Researcher: The target is a glutathione-specific gamma-glutamylcyclotransferase from Alphaproteobacteria. The site spans helices, strands and loops, with several arginines among nonpolar side chains.

Target sequence: MEPTIDIPNGLRSVPWSDGRRRAHLEATIAQAPDPDAIWVFGYGSLIWDPRFEPLETRFATLDVHRRSFCFWTTMGRGTPEKPGLGLGVVPSDGPVEGLAYRLDPKGLNDVLEALWLREMRAGVYHAEWKRIRTSEGCIHAIVYVANNDHPNFAGDLPLEEQARIIARAKGAMGWSYEYLGRLVKGFKQYGINDTYHEELYKRIMEIISVRQ

Starting nanobody: QVQLVESGGGLVQAGDSLRLSCAASGRIPLIYAIAWFRQAPGKEREFVAAIEWKFGDTYYADSVRGRFTISKDNAKNTVNLRMNSLKSEDTAIYYCAANLGYDDDDFFDEDDLDYWGQGTQVTVSS

Co-folded model of the target and the binder:
Amino acid sequence: MEPTIDIPNGLRSVPWSDGRRRAHLEATIAQAPDPDAIWVFGYGSLIWDPRFEPLETRFATLDVHRRSFCFWTTMGRGTPEKPGLGLGVVPSDGPVEGLAYRLDPKGLNDVLEALWLREMRAGVYHAEWKRIRTSEGCIHAIVYVANNDHPNFAGDLPLEEQARIIARAKGAMGWSYEYLGRLVKGFKQYGINDTYHEELYKRIMEIISVRQ
Amino acid sequence: QVQLVESGGGLVQAGDSLRLSCAASGRIPLIYAIAWFRQAPGKEREFVAAIEWKFGDTYYADSVRGRFTISKDNAKNTVNLRMNSLKSEDTAIYYCAANLGYDDDDFFDEDDLDYWGQGTQVTVSS
């Protein structure tokens, strides 16, 4: 018997206009700490599916943040009636391990536009320049951090509640937990440590196996 | 940046099969998924089927599940929609569309598709 989750009515990602998205991209790039070296930090789907050929890839660590399923998703891998949770990074003691990708100056604008379409479609993230530690020194990279002012921001739900939501949510793209499965697989492939999300995945699989 | 061109439409009889193709060009690696939508006269555009570009997972609207098959030809950068057991209600303009989003995007909603083809007419006579 699951407790009722009180989800705000009308949860839905409202896409940014093309003009707003492009203006935001331009403003972000204008503030690049090093305009000759544009890096993007991958902590989620960018780890297993960047969809571009980076000039360079480094194992990377983002301090004073944590990875969290922290916003409601009502499409794709959830519905308005049974929403899923989407992944972001939020302020915390840290750290977040991931991959840093140096973007190739050849084709840079096309890749940046695609990233903004992919990550900034509805403004669920802020695009921020963050200092990132790598094995070859610190860099500055674009990080898509959770927008805690967004209507879809779910906050810091306890692990058991995250597990119940993710385990039950299904949309036209399939189950919400399939995203987490790809993420944990990516962690293993690249040697990324995230004990919390490995435990979350294990708990979800336990919930699913009892319901069989 | 991504161009999509549909082909293969035409006039067929109920019960027939037809194969639509969507040729993709431009920044192909940036594509997350390719979807087919259709619009019957006087109706809103509706989702038909989709395929994830990299992972190959497929998705179908309930109205076409079991009759339509979506597939990708990596050598030609094309996505095909094989339509079997066609019915008069399948009459529509069929559009190919590309999604570059990922997280909470829903490529079953036309507002979340980033690039669109021009469409190809399918007419199913009874």

Modeller: Every structure and binding effect here is computed, not measured. Numbering is sequential along each chain, without an antibody scheme. Each round alters the template, the best design so far. Substituted residues are the binder's, and the partners they touch are the target's.

Researcher: Round 1 makes Y32→F in CDR1 and G101→L in CDR3. Y32 rests against target R51 and M173, while G101 grazes R51, L117, R118 and R121. What happens?

Modeller: The pair is predicted to be damaging. No reliable pose emerges, though leucine may need more room than glycine leaves.

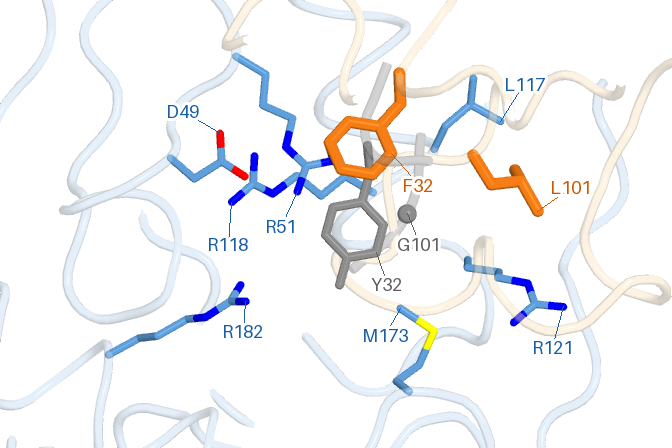
Y32→F and G101→L, with old side chains gray, new ones orange, and target residues including R51 and M173 blue. These views use one predicted model apiece and draw its polar contacts as dashes; the discussion ignores those that don't recur across predictions.

Researcher: Round 2 makes R27→T and L30→E in CDR1, and K54→T and F55→Y in CDR2. R27 forms a salt bridge with target D110, L30 touches D110 and A114, and both CDR2 residues contact W48.

Modeller: These are predicted to be damaging, and the binder's placement is uncertain. Removing a positive charge and adding a negative one near target D110 could be responsible.

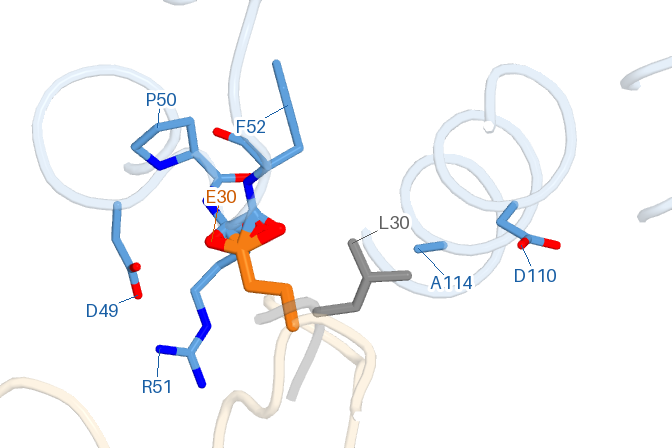
L30→E with target D110 and A114.

Researcher: Round 3 tries R27→L and L30→I, plus E52→D and D104→E. Binder E52 pairs with target R182, and D104 touches T73.

Modeller: The set is predicted to be damaging. Without a dependable pose, I can only suspect weakened charge pairing.

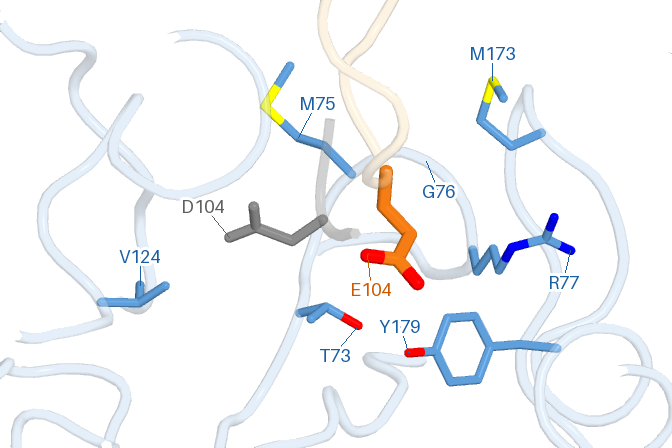
D104→E with target T73, R77 and Y179.

Researcher: Round 4 combines L30→S with D105→S, F108→L and D112→L in CDR3. Both aspartates contact target R121, and F108 lies against A172 and M173.

Modeller: This too is predicted to be damaging. Serine cannot keep the R121 salt bridge, but the structure is too uncertain to assign blame.

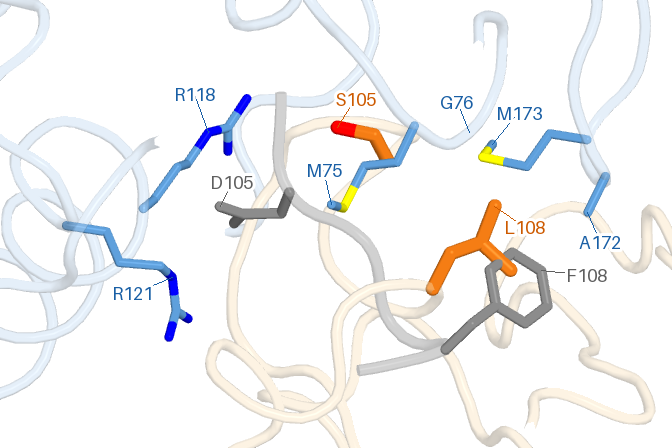
D105→S and F108→L with target R121, A172 and M173.

Researcher: What about P29→G and Y32→I in round 5? P29 only brushes target R51, which Y32 leans on.

Modeller: They are predicted to be damaging, with no trustworthy pose. A floppier CDR1 or the missing aromatic ring might explain it.

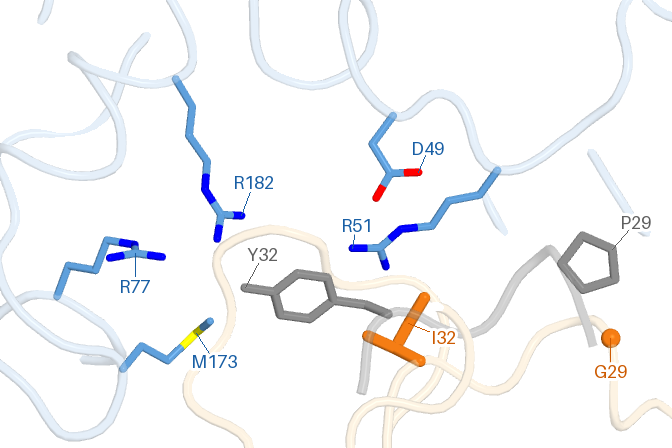
Y32→I and P29→G with target R51 and M173.

Researcher: Round 6 makes L30→Y, beside target D110 and A114, and G101→P, near L117.

Modeller: The combination is predicted to be damaging, so the starting design remains the template. Its contacts are unresolved; extra bulk or proline's restricted backbone may fit poorly.

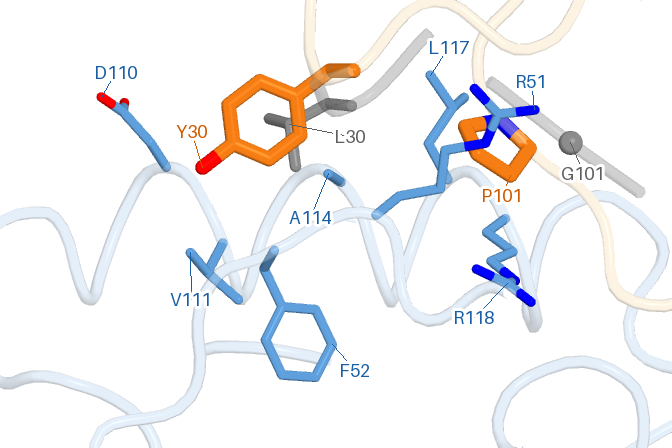
L30→Y and G101→P with target R51, D110, A114 and L117.

Researcher: Round 7 pairs Y32→F with D112→F. Binder D112 hydrogen-bonds through its backbone to target R121.

Modeller: This is predicted to be advantageous and becomes the template. F32 keeps tyrosine's contacts. F112 retains the backbone bond and adds packing against target P15, M75 and R121, while binder D103 gains a salt bridge to R77. Burying nonpolar surface plausibly helps, though neither substitution is isolated.

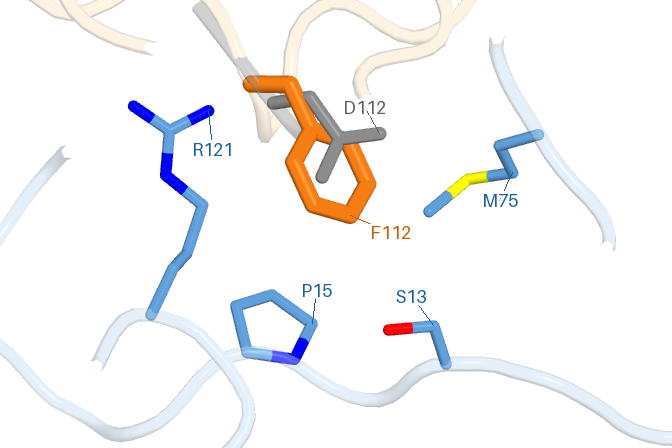
D112→F with target P15, M75 and R121.

Researcher: Round 8 makes D105→P and D106→R. D105 pairs with target R121, and D106 touches M75.

Modeller: They are predicted to be severely damaging, leaving no credible pose. Removing two acids and adding a positive charge probably suits this arginine-rich surface poorly.

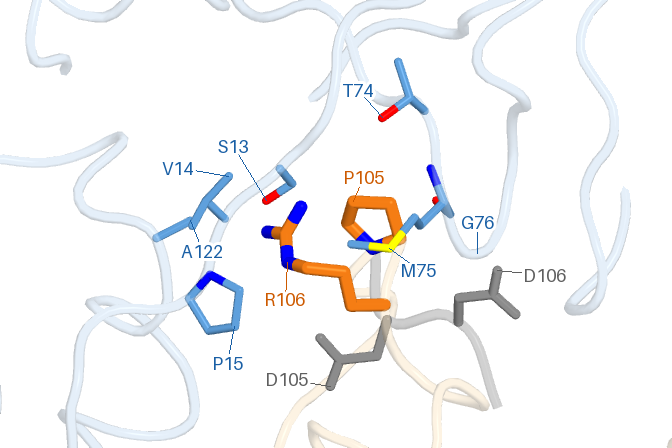
D106→R and D105→P, overlaid on the earlier design's pose, with target P15, M75 and G76.

Researcher: Round 9 tries L100→F and D105→E. L100 touches target A114, and its backbone bonds to R51.

Modeller: Together they are predicted to be advantageous, and both carry forward. F100 keeps those contacts and reaches L117; E105 keeps the R121 salt bridge and also lies against that arginine. The larger side chains seem to extend packing while preserving the chemistry.

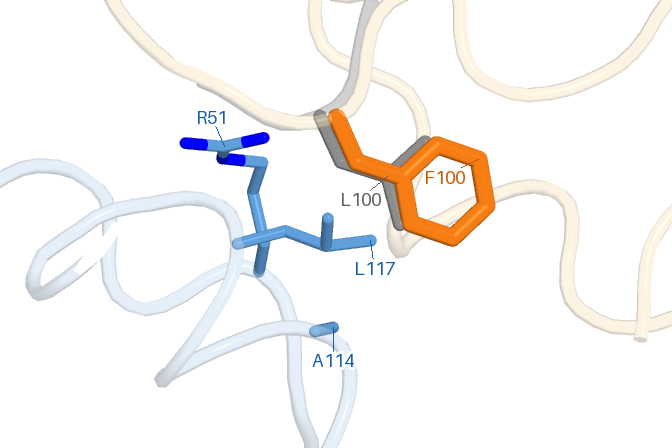
L100→F with target R51, A114 and L117.

Researcher: Round 10 makes F55→Y and F108→L. In this template, F55 touches target D49 and R182, and F108 touches A172.

Modeller: These are predicted to be tolerated, with essentially no change, so the template stays. Y55 hydrogen-bonds to W48 and L108 touches A172 and M173, perhaps offsetting losses such as binder F32's contact with M173.

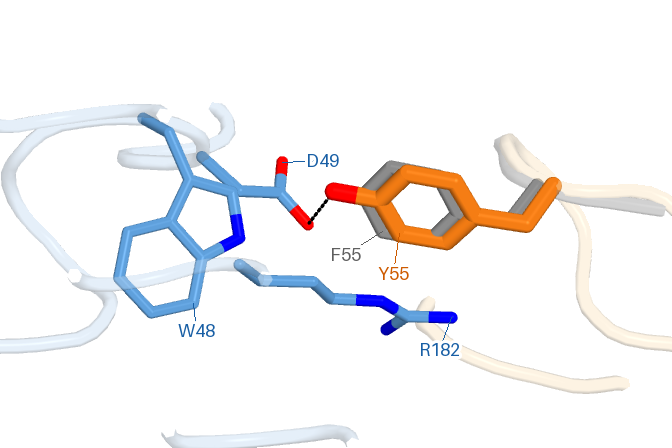
F55→Y with target W48, D49 and R182.

Researcher: Round 11 makes F100→L and F112→A, replacing one ring on target A114 and L117 and another on P15, M75 and R121.

Modeller: That is predicted to be damaging. L100 loses A114, and A112 merely skims R121, suggesting that the rings supply useful packing.

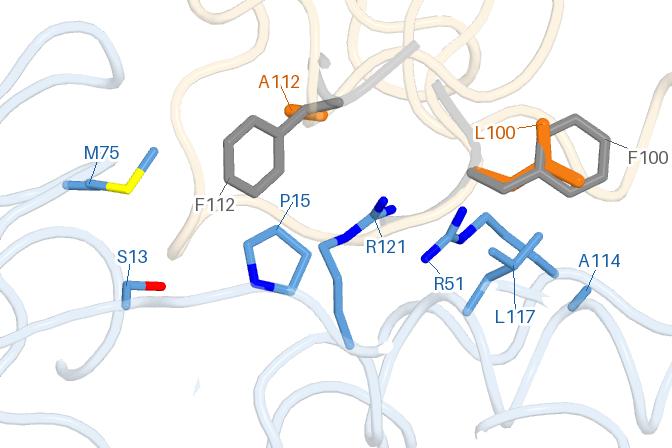
F100→L and F112→A with target P15, M75, A114, L117 and R121.

Researcher: Round 12 tries F100→M with E105→L, replacing the acid paired with target R121.

Modeller: The pair is predicted to be damaging. M100 loses A114, while L105 touches R121 without a salt bridge. Either loss could matter.

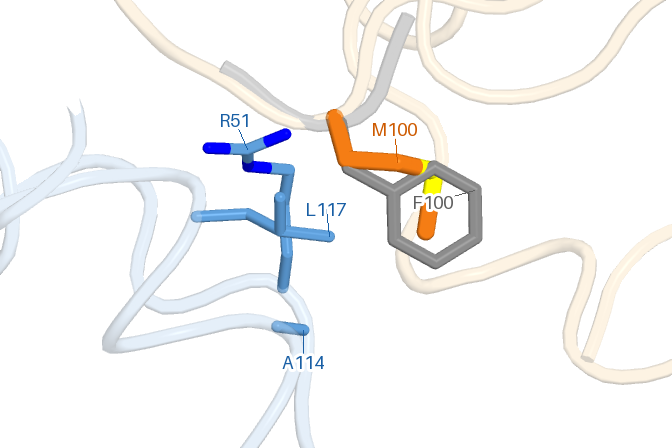
F100→M with target R51, A114 and L117.

Researcher: Round 13 makes L30→V, Y59→S, E105→W and D106→T. The old residues' target partners include D110, M173, R121 and M75, respectively.

Modeller: This is predicted to be strongly damaging. The binder shifts: W105 lies against target W72, T73 and V124, T106 meets R121, and binder F100 loses R51 and A114. The new packing apparently cannot make up for the old arrangement.

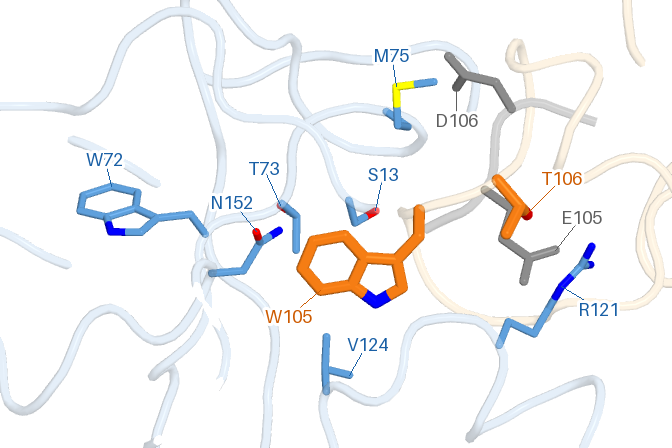
E105→W and D106→T with target W72, T73, R121 and V124.

Researcher: Round 14 makes Y102→N and F107→I. Y102 sits against target S45, W48 and Y179, hydrogen-bonding to W48. F107 touches M173.

Modeller: The result is predicted to be advantageous, and both join the template. N102 hydrogen-bonds to S45 and R51, while I107 keeps M173. A compact polar group may suit this spot, though the credit cannot be divided.

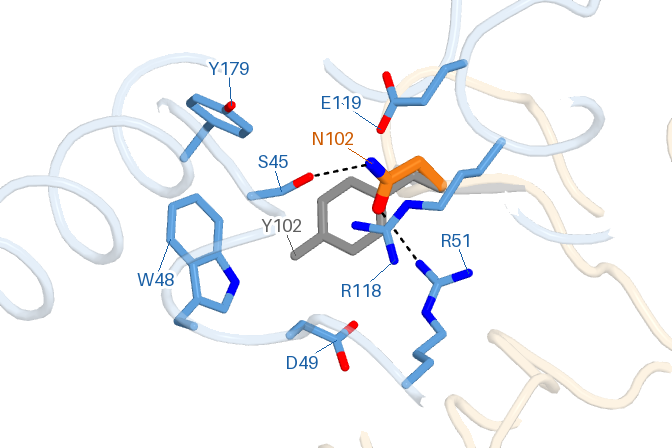
Y102→N with target S45, W48, R51 and Y179.

Researcher: Round 15 makes F55→L, Y59→R, F100→I and I107→T. F55 touches target D49 and R182, F100 covers A114 and L117, and the other two meet M173.

Modeller: These are predicted to be highly damaging. I100 and T107 keep their partners, but L55 loses D49, as does binder K54. R59 gains hydrogen bonds yet sits near target R77, so repulsion may contribute.

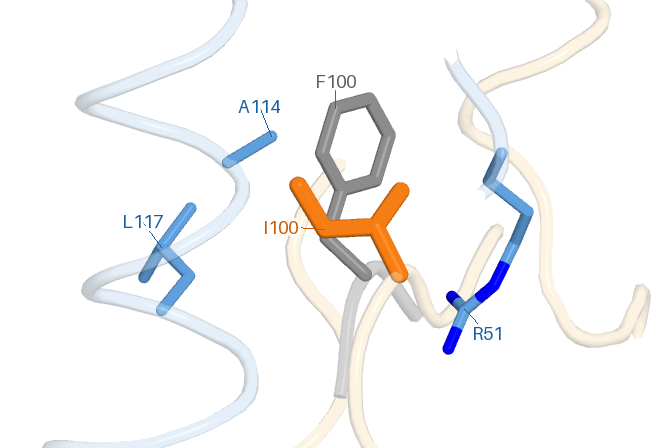
F100→I with target R51, A114 and L117.

Researcher: Round 16 makes P29→K, F55→R, D57→Y and G101→Q. P29 grazes target R51, G101's backbone bonds to it, and F55 and D57 contact R182.

Modeller: The set is predicted to be damaging. K29 pairs with target E53, but R55 approaches R77 and R182, Y57 loses the salt bridge, and Q101 loses the backbone bond. Those costs probably outweigh the gain.

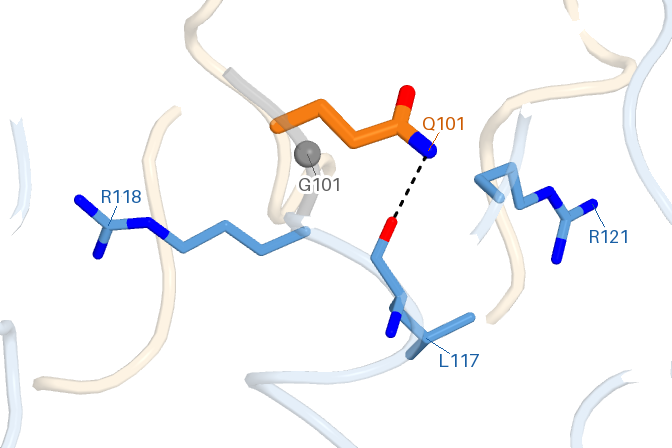
G101→Q with target L117, R118 and R121.

Researcher: Round 17 makes F100→H, G101→A, N102→M and F108→Y. The first three old residues hydrogen-bond to target R51, N102 also to S45, and F108 touches A172.

Modeller: They are predicted to be very damaging. Both backbone bonds and the A172 contact survive, but M102 trades its hydrogen bonds for packing against R118, E119 and Y125. Binder K54 also loses its D49 salt bridge. The contacts don't single out a cause.

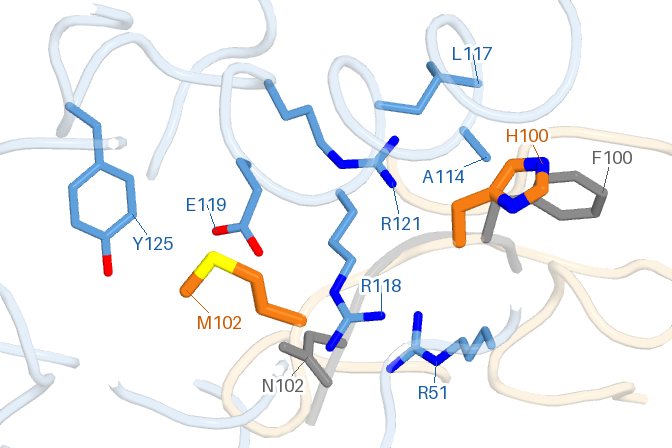
F100→H and N102→M with target R51, R118, E119 and Y125.

Researcher: Round 18 makes P29→L, L30→S, D103→E and D104→F. P29 brushes target R51; L30 touches D110, V111 and A114; D103 pairs with R77; and D104 skims M75 and G76.

Modeller: This is predicted to be advantageous, and all four are kept. L29 meets target F52, and S30's backbone bonds to R51. E103 bridges R77 and R182, while F104 rests against T73, R77 and Y179. Longer reach and added packing probably outweigh binder R27's lost salt bridge. Binder N102 now bonds to R118's backbone instead of S45 and R51.

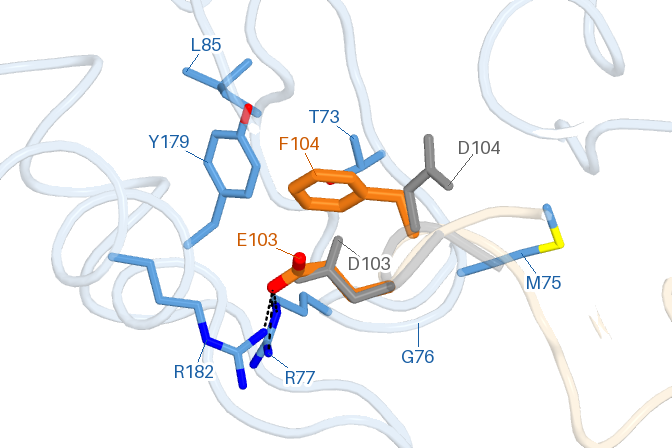
D103→E and D104→F with target T73, R77, Y179 and R182.

Researcher: Which design is best overall?

Modeller: That one, which is predicted to bind far better than the start: QVQLVESGGGLVQAGDSLRLSCAASGRILSIFAIAWFRQAPGKEREFVAAIEWKFGDTYYADSVRGRFTISKDNAKNTVNLRMNSLKSEDTAIYYCAANFGNEFEDIFDEDFLDYWGQGTQVTVSS

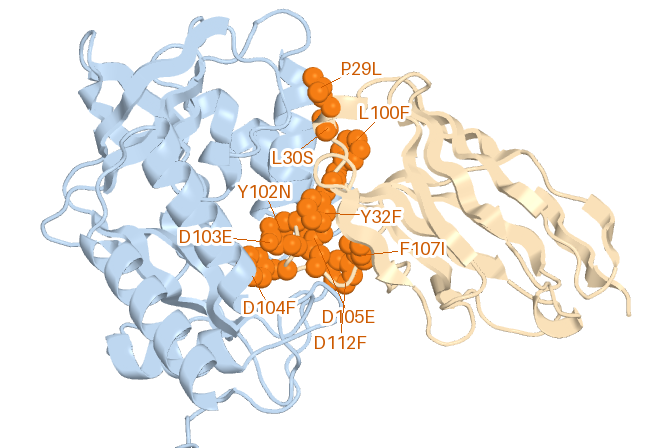
The whole final complex, with the target pale blue, the binder pale orange, and side chains differing from the start as orange spheres.

Researcher: What does this target want from a binder?

Modeller: The predictions favor acids facing its arginines: binder E52 and D57 at R182, E103 at R77 and R182, E105 and D114 at R121, and D106 and D109 at R12. They also favor phenylalanine at binder positions 100, 104 and 112, nonpolar contact with target M173 from positions 32, 59, 107 and 108, glycine at 101 and a small polar residue at 102.

They disfavor removing those acids, shrinking the rings at 100 and 112, and placing arginine at binder positions 55, 59 or 106. Since the substitutions come in groups, each preference remains an inference.